# Mutations in a minibinder against a Streptomyces ricin B lectin domain

## The covered surface

The binder covers a patch of strands and loops on a ricin B lectin domain-containing protein from Streptomyces. This surface mixes exposed tyrosines and methionine with asparagine, serine and charged side chains. All structures and binding effects described here come from computational prediction, not from laboratory measurement.

Target sequence, possibly one domain of the protein: MPAMNKLARVSIVASAMSAALSMFAGMAPSASAASGPRLMNDNNYCLGSQGGANRTNALQWYCNSNPDQSWHFNKMGSDSHGTYYRVTNDNGQCLGINGVSKASGATATVWDCNGNKDQLWYWQKGSSAGWYQMINRNSQMCLGTKGSAVGAKAIQWPCNGNPDQRWGQLDH

Starting binder, 63 residues: MEKIEKIIEKFPSEFEGLYKNLIEYYKNASKESVEILIESLRLKPYTDEEYELLKDYFKELVK

Predicted complex (target, then binder):
């Protein structure tokens, strides 16, 4: 699993594709054009926000260098479940759940930041070493995708440890 | 596609399960996205031999 390389590679290992392959939660990038890491799942896709259009579904997509695949984790507080974050793209939109829903299968969207609990996420180690879960503060469900295909919509779903719910940060 | 089939023939068939699903997932990706994929595979639980096969395969695919 990713421990097997993500912890080591998150710490120090830079791969040849990008000078910004440092993958540290909480580590600020140098003053470069890239601002936040990609969020890659174990389906080998990156979370995208469809070019940054307002109020759109997030989806898994081919990993690329576009701003809609650049995500910022801003610590907002802590509770009995852990530290929670606002997760924003480079357009400043917040990752949340459509309609503030608590339903399984509700779609994840990018939206104006509004402080609702559906726009707050825990970032916690999962059962697979080196992989993390994104857990929605409103529903306590995990960010996943509706299927394994490129373009599958991001959804919240009961945490099950499957590849679509295993996330890592991949620097630009 | 004919190119993909030709590339598969160059690699050991006993490892077909290793890369068949990745081919399907990335068959329409840009060269840039395939190069990012190759880098990201270092984070996955592949043996060194498996990683090198995947890297070589995808480098050939986007050549």
């Amino acid at each position: 699993m990713p421990a097997m390389n993500k912890l080591a590679r998150v710490s120090i290992v830079a791969s040849a594709m990008s000078a910004a392959l440092s993958m540290f939660a909480g580590m600020a990038p140098s003053a470069s054009a890239a601002s936040g890491p990609r969020l890659m799942n174990d389906n080998n896709y990156c979370l995208g926000s469809q070019g940054g259009a307002n109020r759109t579904n997030a989806l898994q997509w081919y990993c690329n260098s576009n701003p809609d695949q650049s995500w910022h984790f801003n610590k907002m507080g802590s509770d009995s479940h852990g530290t929670y974050y606002r997760v924003t793209n480079d357009n400043g939109q917040c990752l949340g759940i459509n309609g503030v829903s608590k339903a399984s299968g509700a779609t994840a969207t990018v939206w104006d930041c509004n402080g609702n609990k559906d726009q707050l996420w825990y970032w916690q180690k999962g059962s697979s070493a080196g992989w993390y879960q994104m857990i929605n503060r409103n529903s306590q469900m995990c960010l996943g995708t509706k299927g394994s295909a490129v373009g599958a919509k991001a959804i919240q779903w009961p945490c099950n440890g499957n590849p679509d719910q295993r996330w890592g940060q991949l620097d630009h | 596609m004919e190119k993909i089939e030709k590339i598969i023939e160059k690699f050991p068939s006993e490892f077909e399960g290793l890369y068949k699903n990745l081919i399907e997932y990335y068959k329409n990706a840009s060269k840039e996205s395939v190069e990012i994929l190759i880098e990201s595979l270092r984070l996955k639980p592949y043996t060194d031999e498996e990683y090198e096969l995947l890297k070589d395969y995808f480098k050939e695919l986007v050549k």

Helix 2 of the binder lies against target N44, Y45 and Y62. Helix 3 runs from target C63–S65 toward M40 and L170, and the following loop reaches target D42. All mutations are in the binder. Each mutant is built on the running best, initially the starting design, and is carried forward only if predicted to improve on it.

## Helix 3 and the following loop

I36S + K44N alters two interface residues of the binder. I36 packs against target R38, C63 and N64, while K44 forms a salt bridge with target D42 and a hydrogen bond with target N44. The mutant shows poorer predicted binding. It has no reliable pose, plausibly because serine offers less nonpolar surface and asparagine lacks lysine's charge and reach.

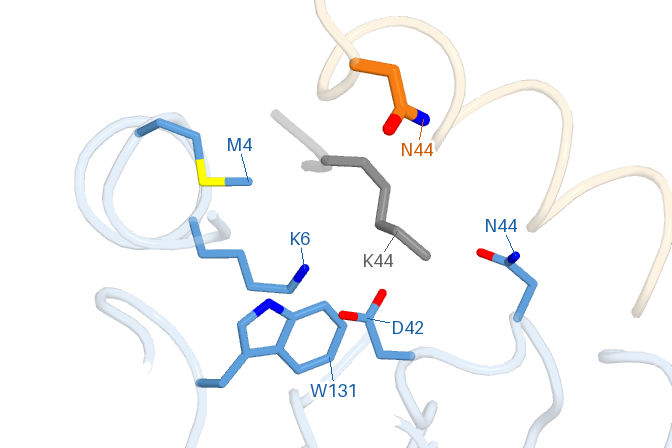
K44N overlaid on the earlier pose near target D42, N44 and W131, with the old side chain gray, the new one orange and target residues blue. In every panel, a dashed line is a polar contact in that particular model; the description keeps to bonds found in a majority of the models.

E39Y + R42N replaces two charged residues of helix 3, neither in steady contact with the target. Against the running best, this set is predicted to underperform. Its placement is uncertain, and the original contacts do not explain the loss.

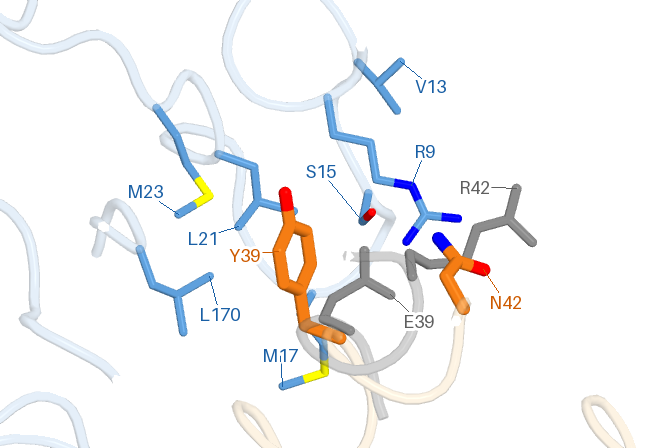
E39Y + R42N overlaid on the earlier pose, near target R9, M23 and L170.

L43S + P45F changes the binder's contacts with the target's N-terminal segment, where L43 rests on K6 and P45 on M1. The predicted effect is unfavorable. No dependable pose emerges. Losing leucine's bulk or proline's restraint on the loop could be responsible.

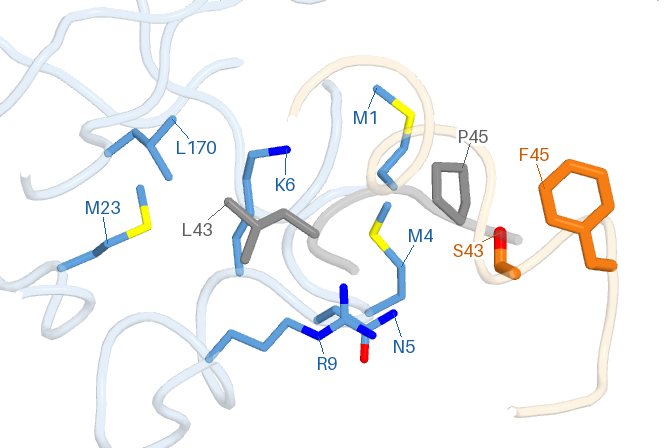
L43S + P45F overlaid on the earlier pose, near target M1, M4 and K6.

L43T + K44Y replaces the leucine on target K6 and the lysine that engages target D42 and N44. The mutant is predicted to bind more poorly. Its position is unresolved. Tyrosine cannot form the salt bridge, a shortcoming shared with K44N, although threonine may also contribute.

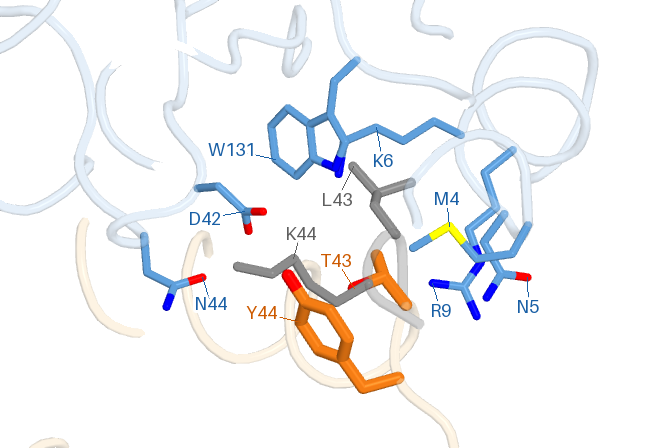
L43T + K44Y overlaid on the earlier pose, near target K6, D42, N44 and W131.

E32D + R42Q shortens the glutamate that hydrogen-bonds to target S65 and neutralizes an arginine with no steady partner. This pair ranks below the running best in prediction. The model cannot place it with confidence. Aspartate keeps the charge but may be too short to reach the serine.

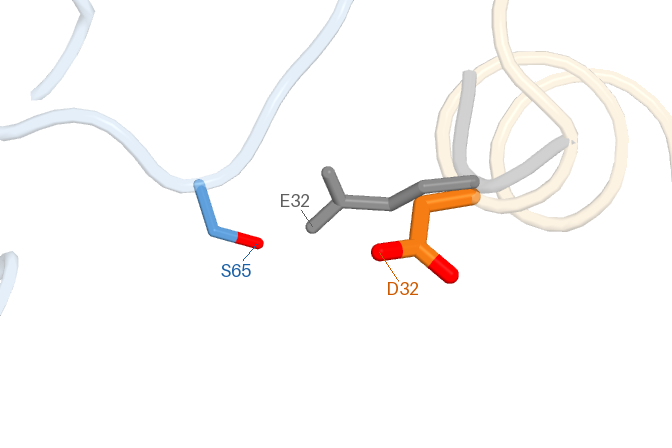
E32D beside target S65.

## Helix 2 and the target's tyrosines

G17K + Y25H + K59E changes binder Y25, which packs on target Y45 and makes a backbone hydrogen bond with it. G17 in helix 2 and K59 in helix 4 have no steady contacts. The prediction for this combination is favorable, and it becomes the running best. The pose shifts, and H25 makes backbone hydrogen bonds with target Y45 and Y62, while K17 and E59 remain without steady partners. The smaller ring may let helix 2 settle differently, or replacing glycine may stabilize the helix. The contributions cannot be separated.

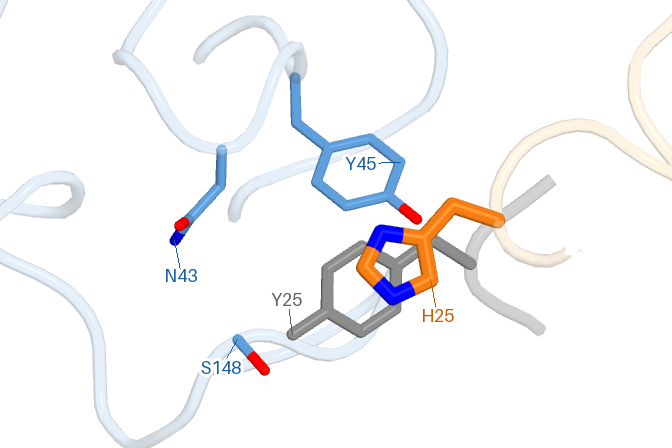
Y25H near target N43, Y45 and S148.

Y26F + Y46D removes the hydroxyl from binder Y26, which hydrogen-bonds to the backbone of target N44 and packs against N44, Y45 and Y62. Binder Y46, in the loop after helix 3, has a backbone hydrogen bond with target R9. The mutant shows much poorer predicted binding. No clear pose is found. Phenylalanine keeps the ring but cannot donate the hydrogen bond, and aspartate may separately unsettle the loop.

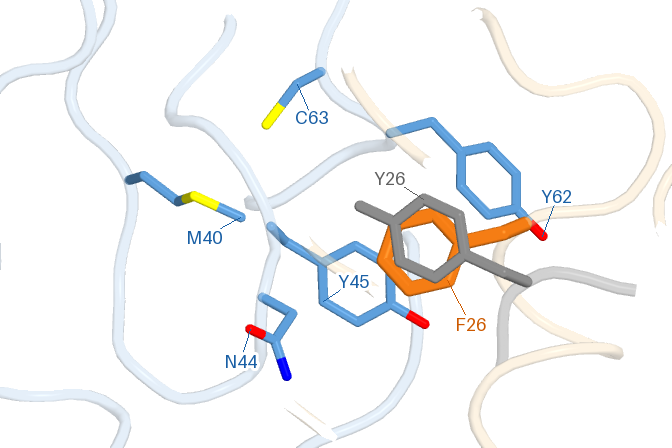
Y26F overlaid on the earlier pose, near target N44, Y45, Y62 and C63.

## Helix 3 and its flanking loops

E32N + I36V shortens binder E32, now hydrogen-bonded to the side chain and backbone of target S65, and binder I36, which lies on target R38, C63 and N64. Relative to the running best, the set is computed to underperform. Its orientation is uncertain. Both replacements may fall short of their partners.

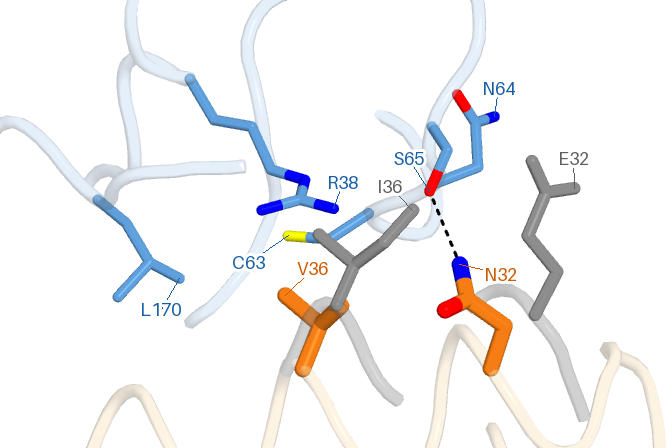
E32N + I36V near target R38, C63, N64 and S65.

L43I + E50M changes a leucine that only grazes target L7 and I12 in this pose, and a helix 4 glutamate with no steady contact. The modelled effect is unfavorable. The mutant lacks a reliable placement, which such light contacts do little to explain. Isoleucine's branch near the backbone may suit helix 3 less well.

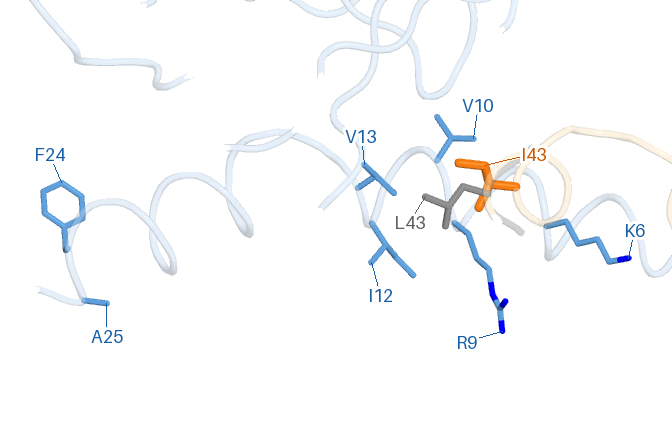
L43I near target K6, R9, V10 and I12.

S33L + Y46T replaces binder S33, which sits against target Y62 and hydrogen-bonds to the backbone of target C63. It also changes binder Y46, linked by a backbone hydrogen bond to target R9. Predicted binding is much poorer for this mutant. No convincing pose results. Leucine lacks the hydroxyl and probably crowds a close approach, although this is also another loss involving Y46.

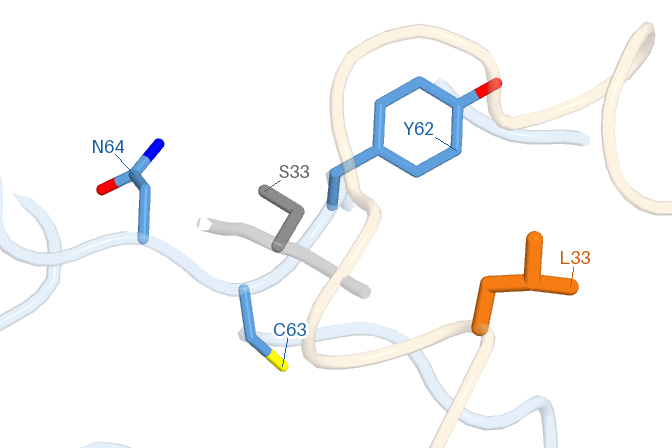
S33L overlaid on the earlier pose, near target Y62, C63 and N64.

S40R + L43Y enlarges binder S40, which rests on target M40 and L170, and binder L43, which brushes target L7 and I12. This set is predicted to fall far below the running best. Its pose is undetermined. A long, charged arginine seems ill suited to a close nonpolar contact, and tyrosine adds further bulk one turn away.

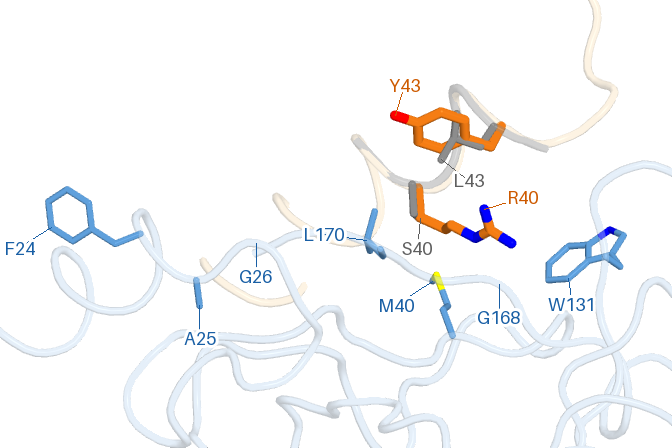
S40R + L43Y near target M40, W131, G168 and L170.

E32I + L37D changes the glutamate bonded to target S65 and the leucine packed on target N44. The prediction is strongly unfavorable. The model finds no trustworthy arrangement. Isoleucine's side chain cannot hydrogen-bond, and aspartate probably puts a charge where the interface would bury it.

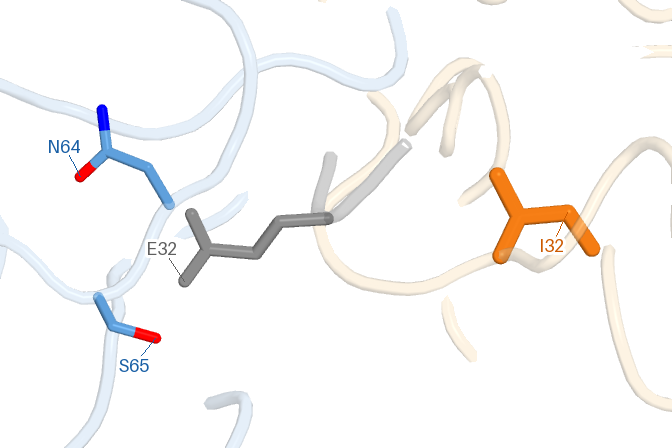
E32I overlaid on the earlier pose, near target N64 and S65.

A29V + D48E + E50D alters binder A29, which packs on target Y62 from the loop before helix 3. In helix 4, D48 forms a salt bridge with target R9, and E50 has no steady partner. The mutant shows poorer computed binding. It adopts a different pose, in which none of the new residues holds a steady contact. Valine may be too bulky against the tyrosine, or the longer acid may disturb the salt bridge.

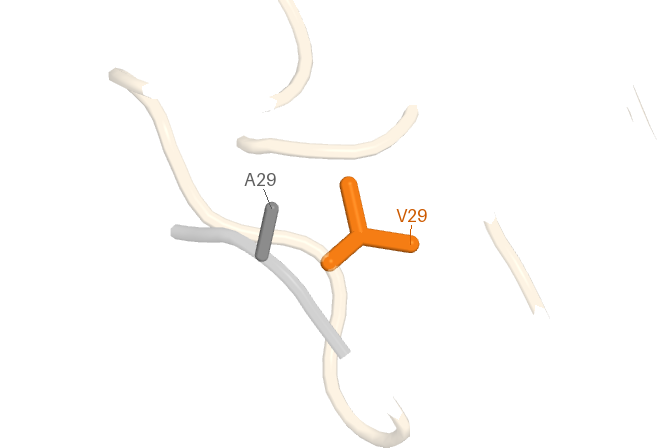
A29V with the old binder overlaid on the new pose, where no target residue is close enough to be drawn.

R42K + L43I + K44E reverses the charge of binder K44, which engages target D42 and N44 and now also packs on target W131. Binder R42 has no steady contact, and L43 only light ones. Against the running best, the set is predicted to underperform by a wide margin. It cannot be placed reliably. Repulsion between the new glutamate and target D42 is a likely cause, since the other mutant carrying L43I loses less.

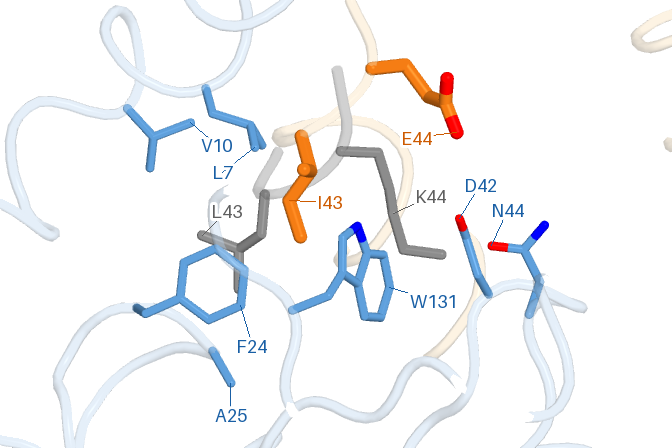
L43I + K44E overlaid on the earlier pose, near target L7, D42, N44 and W131.

I36V + R42Y + L43P trims the isoleucine on target R38, C63 and N64, and replaces the unpartnered R42 and lightly engaged L43. The computed effect is strongly unfavorable. No pose is well supported. Proline probably distorts the end of helix 3, perhaps compounding the reduced packing of valine.

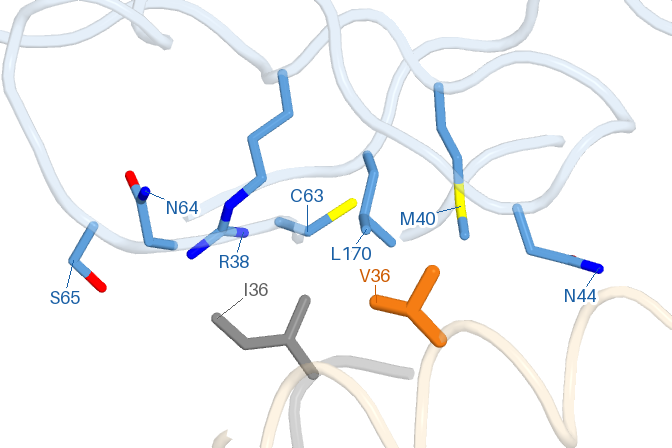
I36V overlaid on the earlier pose, near target R38, C63 and N64.

## Helices 2 and 3 near target D42, M40 and L170

L18F + S40G enlarges a helix 2 leucine with no steady contact and removes the serine side chain resting on target M40 and L170. The mutant shows much better predicted binding and becomes the running best. The pose shifts, leaving F18 just touching target N44 and G40 in light contact with target M40 and L170. Binder L22 leaves target N44, while the inherited K17 gains a salt bridge with target D42 and a hydrogen bond to its backbone. Binder E14 also approaches D42, despite their like charges. Glycine may let helix 3 sit closer, and phenylalanine may adjust the packing between helices, but neither is tested alone.

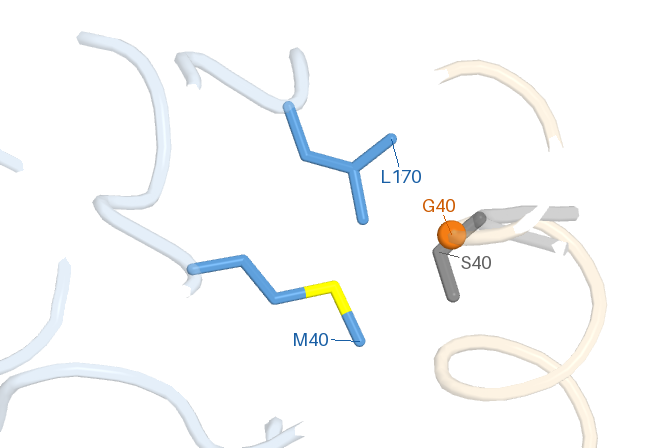
S40G beside target M40 and L170.

E14R + E39Q + L43H changes binder E14, near the like-charged target D42, and E39, which grazes target L170. It also replaces binder L43, now packed against target M40, W131 and G168. This set is predicted to stand far below the running best. R14 finds no steady partner, and Q39 packs on target L170 and hydrogen-bonds to the backbone of target D171. H43 instead contacts target K6 and L7, bonding to the latter's backbone. Binder L22, H25 and E32 gain contacts, but K17 loses both links to target D42 and moves away from the like-charged target R166. The new contacts apparently cannot compensate for the lost nonpolar packing and salt bridge.

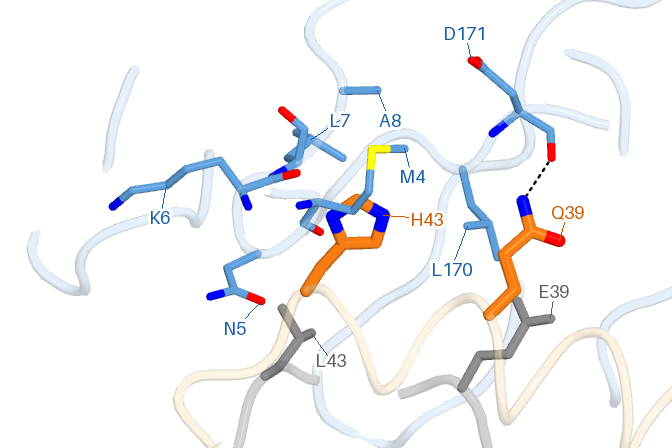
E39Q + L43H with the old binder overlaid on the new pose, near target K6, L7, L170 and D171.

## The interface as a whole

The best design carries G17K + L18F + Y25H + S40G + K59E. It is predicted to bind far better than the starting design, with a confidently modelled interface.

Final binder: MEKIEKIIEKFPSEFEKFYKNLIEHYKNASKESVEILIEGLRLKPYTDEEYELLKDYFEELVK

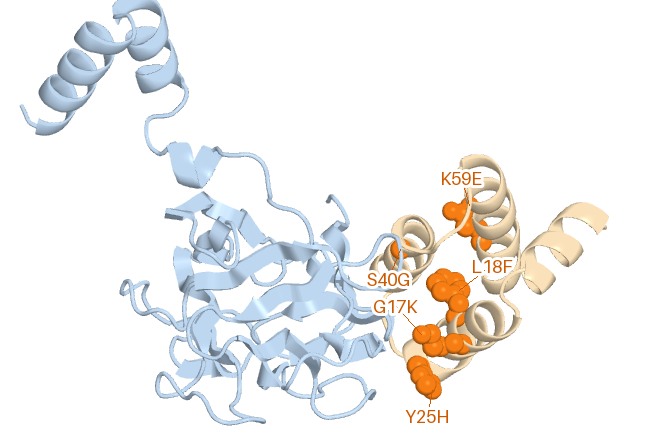
The final complex, with the target pale blue, the binder pale orange and side chains that differ from the start as orange spheres.

Every mutant combines mutations, so preferences at single positions are inferences. The predictions favor lysines at binder positions 17 and 44, both paired with target D42. Around target N44, Y45 and Y62, they favor a binder with N21, H25, Y26 and L37, the tyrosine supplying both a ring and a hydroxyl. Binder position 32 appears to need glutamate's reach to target S65. Isoleucine suits position 36 against target R38, C63 and N64, and leucine suits position 43 against target M40, W131 and G168.

Small side chains are favored where the binder comes close: alanine at 29, serine at 33 and glycine at 40. The predictions argue against added bulk at those positions, acids at 37 or 44, shorter side chains at 32 or 36, and proline near the end of helix 3.